Mutating a nanobody against bacterial acyl carrier protein

The target, acyl carrier protein: MSAVDAPASRLTPPVSERVRKIIASVIEVEIERVTDDAYLGVDLGADVLDQVELEVEIEDEFDVRFADDEFEIKRQTRVCDVIAQVQRKLAEGR

The starting binder, a nanobody numbered sequentially along its chain: DVQLVESGGGLVQPGGSLRLSCAASESIFGGYTMAWYRQGPGEQRELVAVIKRSGTPYYADSVKGRFTISRDNAKNMVYLLMSNLRPEDTAVYYCNRLRGRPWGQGTQVTVSS

Predicted structure:
């Protein structure tokens, strides 16, 4: 549970923050550019190989497994869309 | 007990073909997306192709249409069929699970007239 009032010193960051860091690392862009509205392809320069690497990193980070074609990144996919996909996957695993 | 063995490299003329092979231990191969990387002289190692557990392949733009990655899950083997080779493809080629460590010795591909 991500508590809104939790001190900044807690070691369990929100899902959104963890996903944004993974995106920054895989695509190799500054974290400040990984805003919710940023498009992975057009704004951040992700290519098809980055998309596959992102899937693998998310699977490892959150201990989930996407089926083929379940984790989808298109030219118009935003950072917030990726976060939502991860949150939905975690909710399904309960 | 992690082991990766790349093979099939060699000297080939421009326009030629080679088939690289990768034998991987079950701990590396089983259940993972596998990849081929390459490192040319004085260059950074770069991702060339990936193949998911299902066999779905993805390629870097520089090799798309010329290279074909495949896998044999029963034998824990990954392959890279390289066609229409160019001098720019000269590199040591490595296989691994995607984003995996450590690296094998690789196999040298030299494209030269």
């Amino acid at each position: 549970m991500s508590a809104v009032d939790a001190p900044a010193s807690r070691l369990t960051p929100p899902v959104s923050e963890r996903v944004r860091k993974i995106i920054a690392s895989v695509i190799e862009v500054e974290i400040e550019r990984v805003t919710d509205d940023a498009y992975l392809g057009v704004d951040l320069g992700a290519d098809v190989l980055d998309q596959v690497e992102l899937e693998v990193e998310i699977e490892d980070e959150f201990d989930v497994r996407f089926a083929d074609d379940e984790f989808e990144i298109k030219r118009q996919t935003r950072v917030c869309d990726v976060i939502a996909q991860v949150q939905r996957k975690l909710a399904e695993g309960r | 007990d992690v082991q990766l063995v790349e093979s099939g490299g060699g000297l080939v003329q421009p326009g030629g073909s080679l088939r690289l092979s990768c034998a991987a231990s079950e701990s590396i191969f089983g259940g993972y997306t596998m990849a081929w990387y390459r490192q040319g002289p004085g260059e950074q190692r770069e991702l060339v192709a990936v193949i998911k557990r299902s066999g779905t392949p993805y390629y870097a733009d520089s090799v798309k249409g010329r290279f074909t990655i495949s896998r044999d899950n029963a034998k824990n083997m990954v392959y890279l069929l390289m066609s229409n080779l160019r001098p720019e493809d000269t590199a040591v080629y490595y296989c691994n699970r995607l984003r995996g460590r450590p690296w094998g010795q690789g196999t040298q591909v030299t494209v030269s007239s």

All structures and effects described here come from a prediction model and may not reflect real binding.

Q: Binder Y58, in CDR2, rests against target V48 and V52, while Y32, in CDR1, makes no lasting contact. Could Y32H/Y58V give the binder a tighter predicted hold?

A: Yes, a tighter hold is predicted, and this mutant becomes the best design so far. V58 keeps both contacts and adds target L49, and binder G31 gains a backbone hydrogen bond to target R65. Compact valine probably fits this hydrophobic patch better than tyrosine, though H32, still out of contact, could help indirectly.

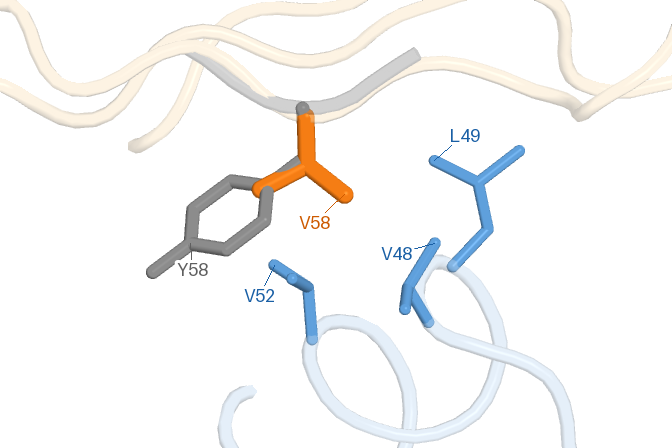
Y58V beside target V48, L49 and V52, with the old side chain gray, the new one orange and target residues blue. In every panel, a dashed line is a polar contact in that particular model; some don't hold up in repeat predictions, and the text doesn't count them.

Q: Besides G31's bond to target R65, binder K52 touches target V52 and forms salt bridges with E55 and D68. R99, in CDR3, pairs with target E53 and E57. Is G31S/K52R/R99F expected to enhance or reduce affinity?

A: It is expected to reduce it greatly. The model cannot place this mutant reliably, so contacts offer no explanation. Phenylalanine may sit poorly among glutamates, but its effect is not isolated.

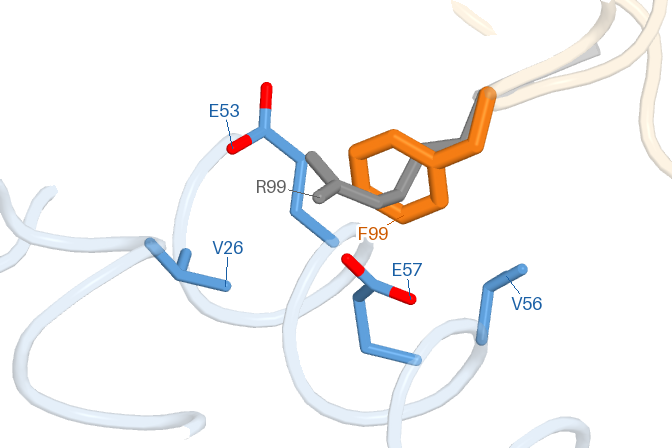
R99F with target V26, E53, V56 and E57.

Q: Binder T33 grazes target V52 and V56, R97 grazes D60, and R99 pairs with E53 and E57. How does T33L/R97Y/R99N change predicted binding?

A: It erodes predicted binding severely. N99 meets target V56 and hydrogen-bonds to E57, but L33 only skims V52 and Y97 has no partner. Binder R53 and S54 gain bonds to target D68, while V50 loses target L49. Together the mutations may shift the binder off the hydrophobic patch.

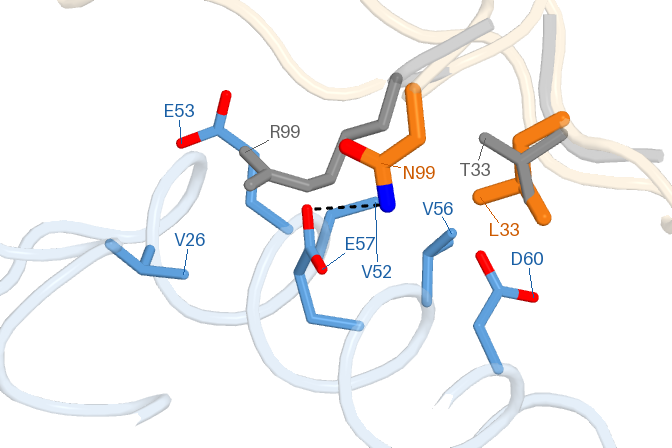
R99N and T33L with target V52, E53, V56, E57 and D60.

Q: Binder G31 bonds to target R65, and V58 covers V48, L49 and V52. Could G31M/V58L tighten the modelled hold?

A: No, the modelled hold is far looser. M31 only brushes target R65, and L58 misses L49, as tyrosine did. Valine's shape may suit this spot better, though either mutation could be responsible.

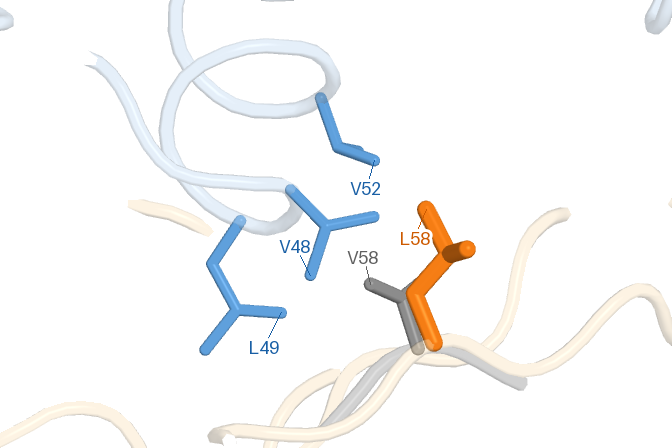
V58L with target V48, L49 and V52.

Q: Binder G31 and S54 hydrogen-bond to target R65 and D68 respectively, and Y59 lightly touches V48 and L49. Is G31A/S54E/Y59T expected to enhance or reduce affinity?

A: It is expected to reduce it. Both hydrogen bonds disappear and binder L47 loses target E53, while T59 remains peripheral. E54 puts a negative charge beside target D68, so repulsion is a plausible cause.

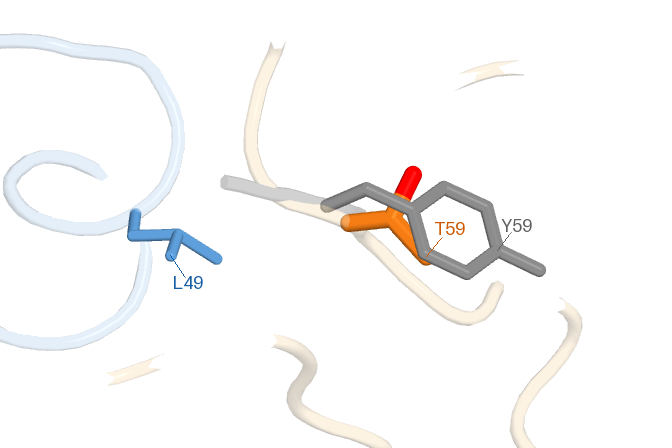
Y59T beside target L49.

Q: Binder G31 bonds to target R65, T33 skims V52 and V56, and L98, in CDR3, lies against V52, E53 and V56. Explain briefly how G31P/T33R/L98T changes predicted binding.

A: Predicted binding falls sharply, and no dependable complex emerges. Proline could distort CDR1, arginine could crowd the target's valines, and threonine offers less hydrophobic surface than leucine. These possibilities cannot be separated.

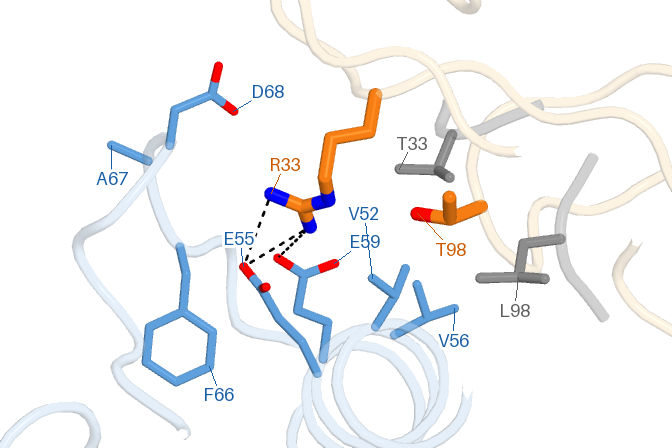
T33R and L98T with target V52, E55, V56, E59 and D68.

Q: Binder G31 bonds to target R65, while Y59 sits at the fringe of V48 and L49. Could G31F/Y59S give a tighter predicted hold?

A: No, the predicted hold stays similar, and the mutations are not kept. F31 merely grazes target R65, and S59 retains the light contacts. Neither G31's bond nor Y59's ring seems essential, which casts more suspicion on the earlier V58L.

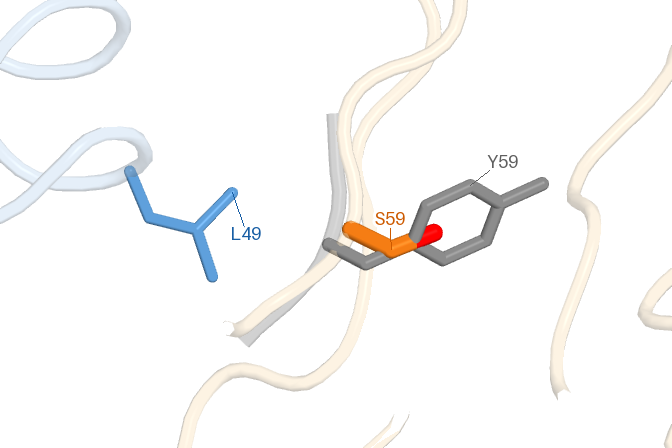
Y59S beside target L49.

Q: Binder V50, in CDR2, sits against target L49 and V52. L98 covers target V52, E53 and V56, and R99 pairs with E53 and E57. Is V50L/L98F/R99I expected to enhance or reduce affinity?

A: A large reduction is expected, with no trustworthy arrangement to inspect. Larger side chains at both 50 and 98 may overfill the space around target V52, and isoleucine cannot hydrogen-bond to the glutamates.

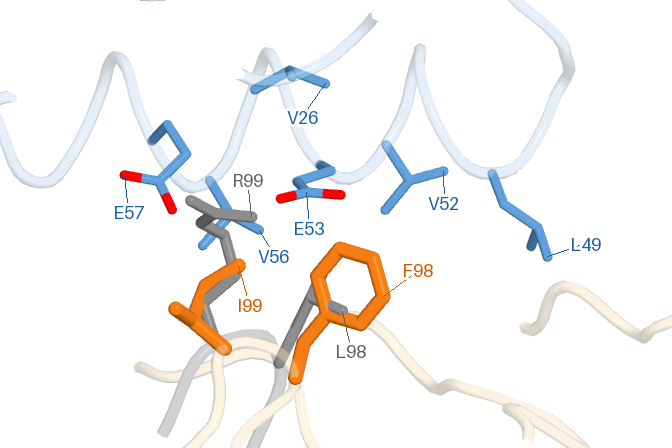
L98F and R99I with target L49, V52, E53, V56 and E57.

Q: Binder G31 bonds to target R65, while V50 and V58 share L49 and V52, with V58 also reaching V48. What does G31A/V50D/V58I do to predicted binding?

A: It badly erodes predicted binding, leaving the binder's placement uncertain. Burying aspartate against the target's leucine and valine would be costly, making V50D the likeliest of the three suspects.

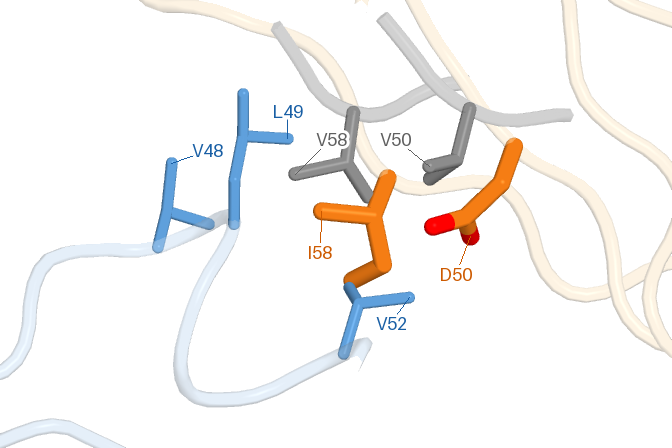
V58I and V50D with target V48, L49 and V52.

Q: Binder V50 contacts target L49 and V52, L98 contacts V52, E53 and V56, and R99 pairs with E53 and E57. Could V50W/L98M/R99Y tighten the predicted hold?

A: No, a much looser hold is predicted, and the model settles on no convincing complex. Tryptophan may be too large for valine's place, and tyrosine may suit position 99 as poorly as phenylalanine seemed to.

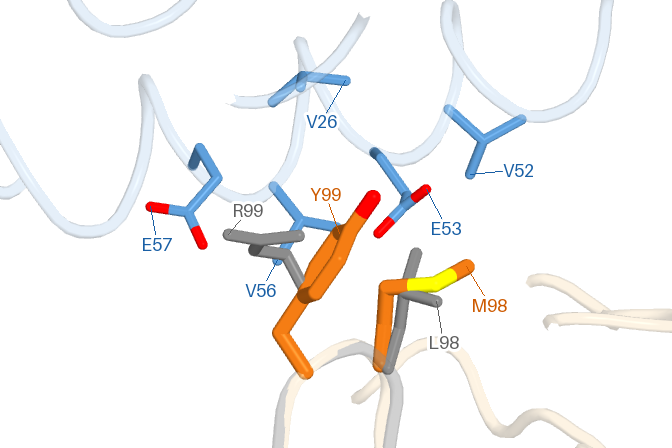
R99Y and L98M, laid onto the earlier design's pose, with target V52, E53, V56 and E57.

Q: Binder G31 and S54 bond to target R65 and D68 respectively, and L98 rests on V52, E53 and V56. Is G31S/S54G/L98F expected to enhance or reduce affinity?

A: It is expected to reduce it. F98 keeps leucine's partners, S31 only brushes target R65, and the backbone of binder residues 54 to 56 bonds to target D68, which K52 also presses against. However, binder V50 loses target L49 and L47 loses E53. The extra bonds apparently do not repay the lost packing.

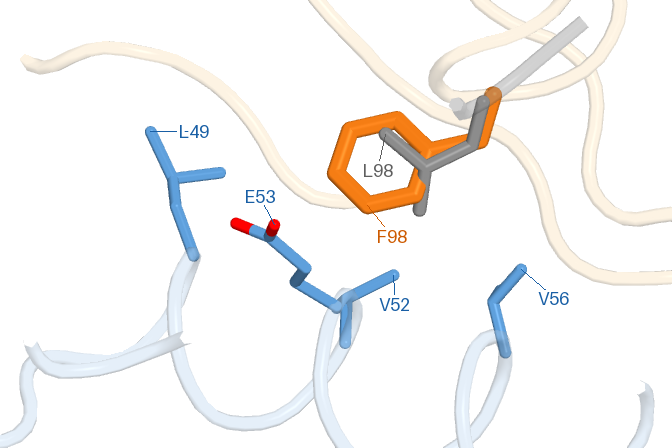
L98F with target L49, V52, E53 and V56.

Q: Binder G31 bonds to target R65, T33 skims V52 and V56, and T56, in CDR2, skims D68. How does G31L/T33D/T56L change modelled binding?

A: It weakens modelled binding. L31 and L56 make no lasting contact, and binder V50 again loses target L49. D33 still grazes the target's valines, probably a poor setting for a negative charge, especially on so acidic a protein.

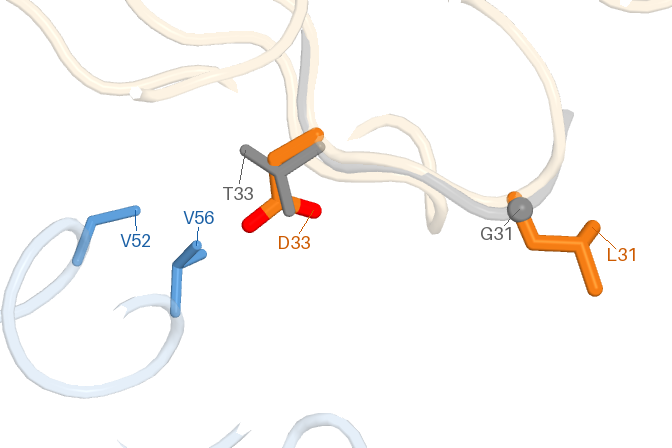
T33D and G31L with target V52 and V56.

Q: Binder L98 covers target V52, E53 and V56, and R99 forms salt bridges with E53 and E57. Could L98I/R99N give a tighter predicted hold?

A: No, the predicted hold is about the same, so the best design so far stands. I98 retains only target V56, N99 hydrogen-bonds to E57, and binder G31 loses its bond to R65. The salt bridges seem replaceable by a neutral polar contact, which points to T33L or R97Y as the trouble in the earlier mutant containing N99.

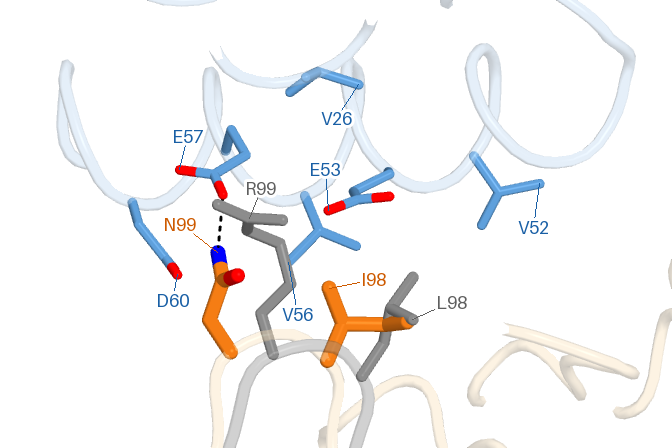
R99N and L98I with target V52, E53, V56 and E57.

Q: Binder S54 hydrogen-bonds to target D68, T56 brushes it, and Y59 brushes V48 and L49. Is S54T/T56I/Y59K expected to enhance or reduce affinity?

A: It is expected to reduce it. T54 keeps the hydrogen bond, both T54 and I56 press against target D68, and K59 stays peripheral. Binder G31 loses its bond to target R65, but that loss was tolerated before, so the contacts do not explain the decline.

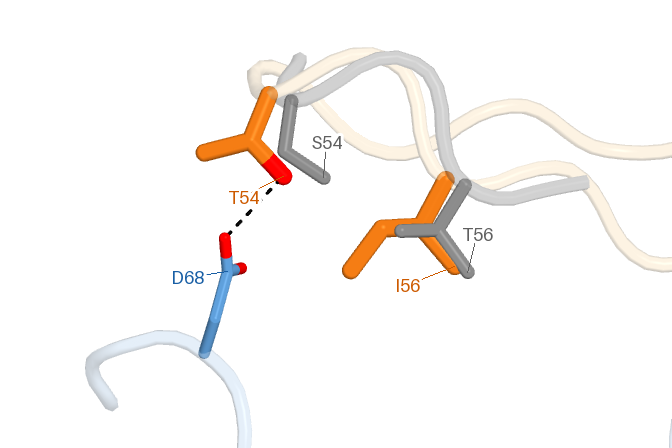
S54T and T56I beside target D68.

Q: Binder G30, in CDR1, has no lasting contact, T33 skims target V52 and V56, and K52 touches target V52 while pairing with E55 and D68. Explain briefly how G30S/T33V/K52R changes predicted binding.

A: It boosts predicted binding, and this mutant is now the best design so far. V33 settles against target V56. R52 keeps target V52 and E55 but not D68, binder R53 leans on target R65, and S30 remains free. Trading threonine's hydroxyl for a methyl group plausibly improves hydrophobic contact without adding bulk, though no mutation is tested alone.

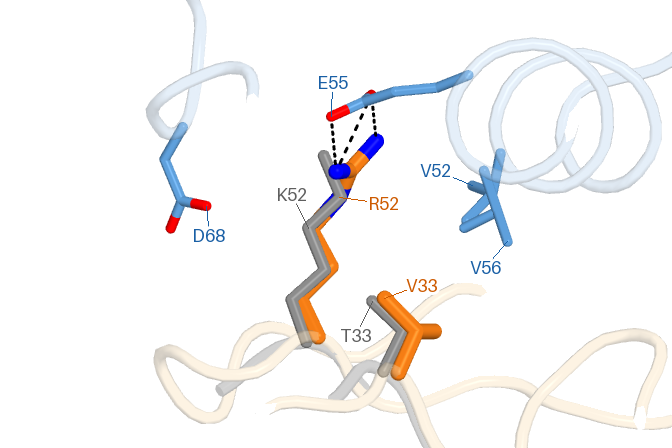
K52R and T33V with target V52, E55, V56 and D68.

Q: Binder V33 rests on target V56, R53, in CDR2, pairs with E59 but lies against like-charged R65, and R97 grazes D60. Could V33L/R53E/R97Y tighten the predicted hold?

A: No, the predicted hold is far looser. L33 only skims target V52, and binder E53 and Y97 lack partners. Binder L47 and L98 lose target E53, and R52 loses target V52. L33 and Y97 have now fared badly together twice, suggesting excess bulk at 33, a need for positive charge at 97, or both.

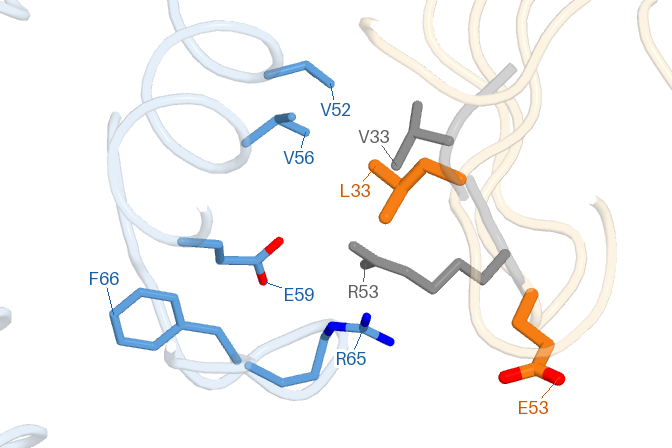
R53E and V33L with target V52, V56, E59 and R65.

Q: Binder R52 contacts target V52 and E55, R53 contacts E59 and R65, and L98 covers V52, E53 and V56. Is R52L/R53G/L98E expected to enhance or reduce affinity?

A: A steep reduction is expected, and the model finds no reliable fit. Removing two positive charges and putting a negative one at a hydrophobic contact probably works against this acidic surface.

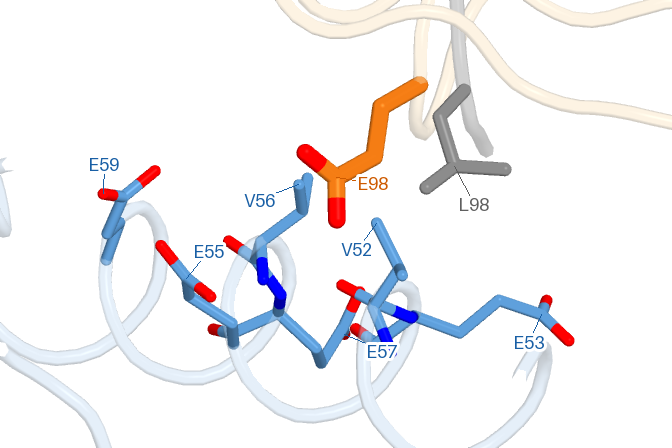
L98E, laid onto the earlier design's pose, with target V52, E53, E55, V56 and E57.

Q: Binder R53 pairs with target E59 beside R65, T56 brushes D68, and R99 lies against and pairs with E53 and E57. How does R53Y/T56I/R99S change predicted binding?

A: It boosts predicted binding, making this the best design so far. S99 touches and hydrogen-bonds to target E57, Y53 has no lasting contact, and I56 only brushes D68. Binder R52 gains a salt bridge to target D68 while losing target V52, and L47 loses E53. The new bridge and relief of repulsion from target R65 may both help, but the credit cannot be divided.

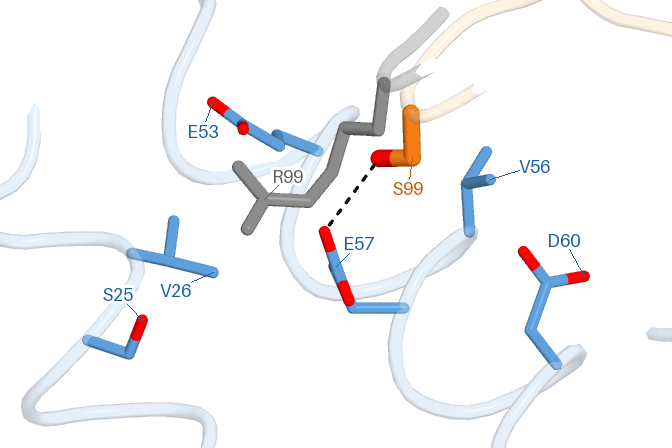
R99S with target E53, V56, E57 and D60.

Q: Binder R52 forms salt bridges with target E55 and D68, and Y59 skims V48 and L49. Could R52L/Y59W give a tighter predicted hold?

A: No, a far looser hold is predicted, with no credible placement. Leucine cannot pair with either acidic residue, which is the likely cause, although bulky W59 could contribute.

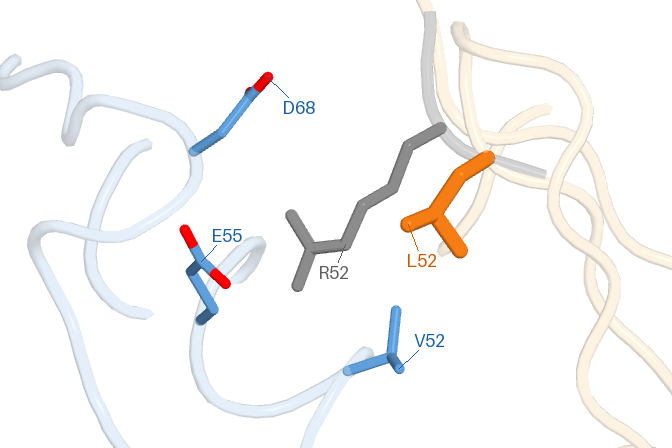
R52L with target V52, E55 and D68.

The best design overall carries G30S/Y32H/T33V/K52R/R53Y/T56I/Y58V/R99S. Its interface is modelled with confidence, and it is predicted to bind far better than the starting nanobody.

Final sequence: DVQLVESGGGLVQPGGSLRLSCAASESIFSGHVMAWYRQGPGEQRELVAVIRYSGIPVYADSVKGRFTISRDNAKNMVYLLMSNLRPEDTAVYYCNRLSGRPWGQGTQVTVSS

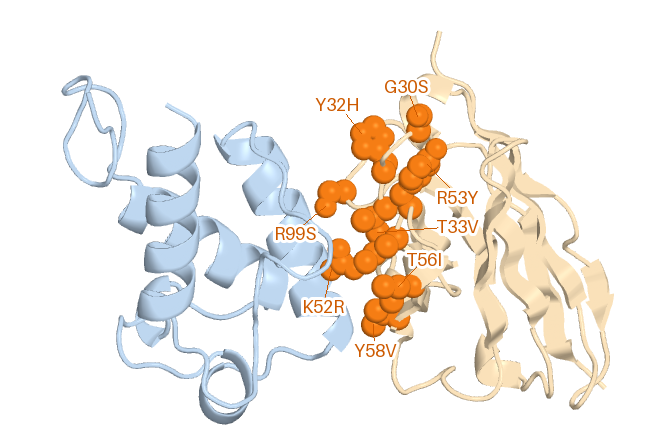
The final complex, with the target pale blue, the binder pale orange and side chains that differ from the start as orange spheres.

The predictions favor modestly sized hydrophobic side chains over the target's helical patch of V48, L49, V52 and V56. Binder V33, V50, V58 and L98 supply them, helped by framework L47 against target L49. Around that patch, the favored design meets acidic residues with positive or polar groups: binder R52 pairs with target E55 and D68, R97 pairs with D60, S54 hydrogen-bonds to D68, and S99 to E57. Positive charge appears valuable at binder position 52 but dispensable at 53 and 99, and positions 31 and 59 tolerate some change.

The predictions disfavor larger or charged replacements at binder positions 33 and 50, anything tried in place of V58, aromatic or hydrophobic residues at 99, acidic residues facing the target, and loss of positive charge at 52 or 97. Because the mutations always came in groups, these preferences are inferred from patterns across mutants.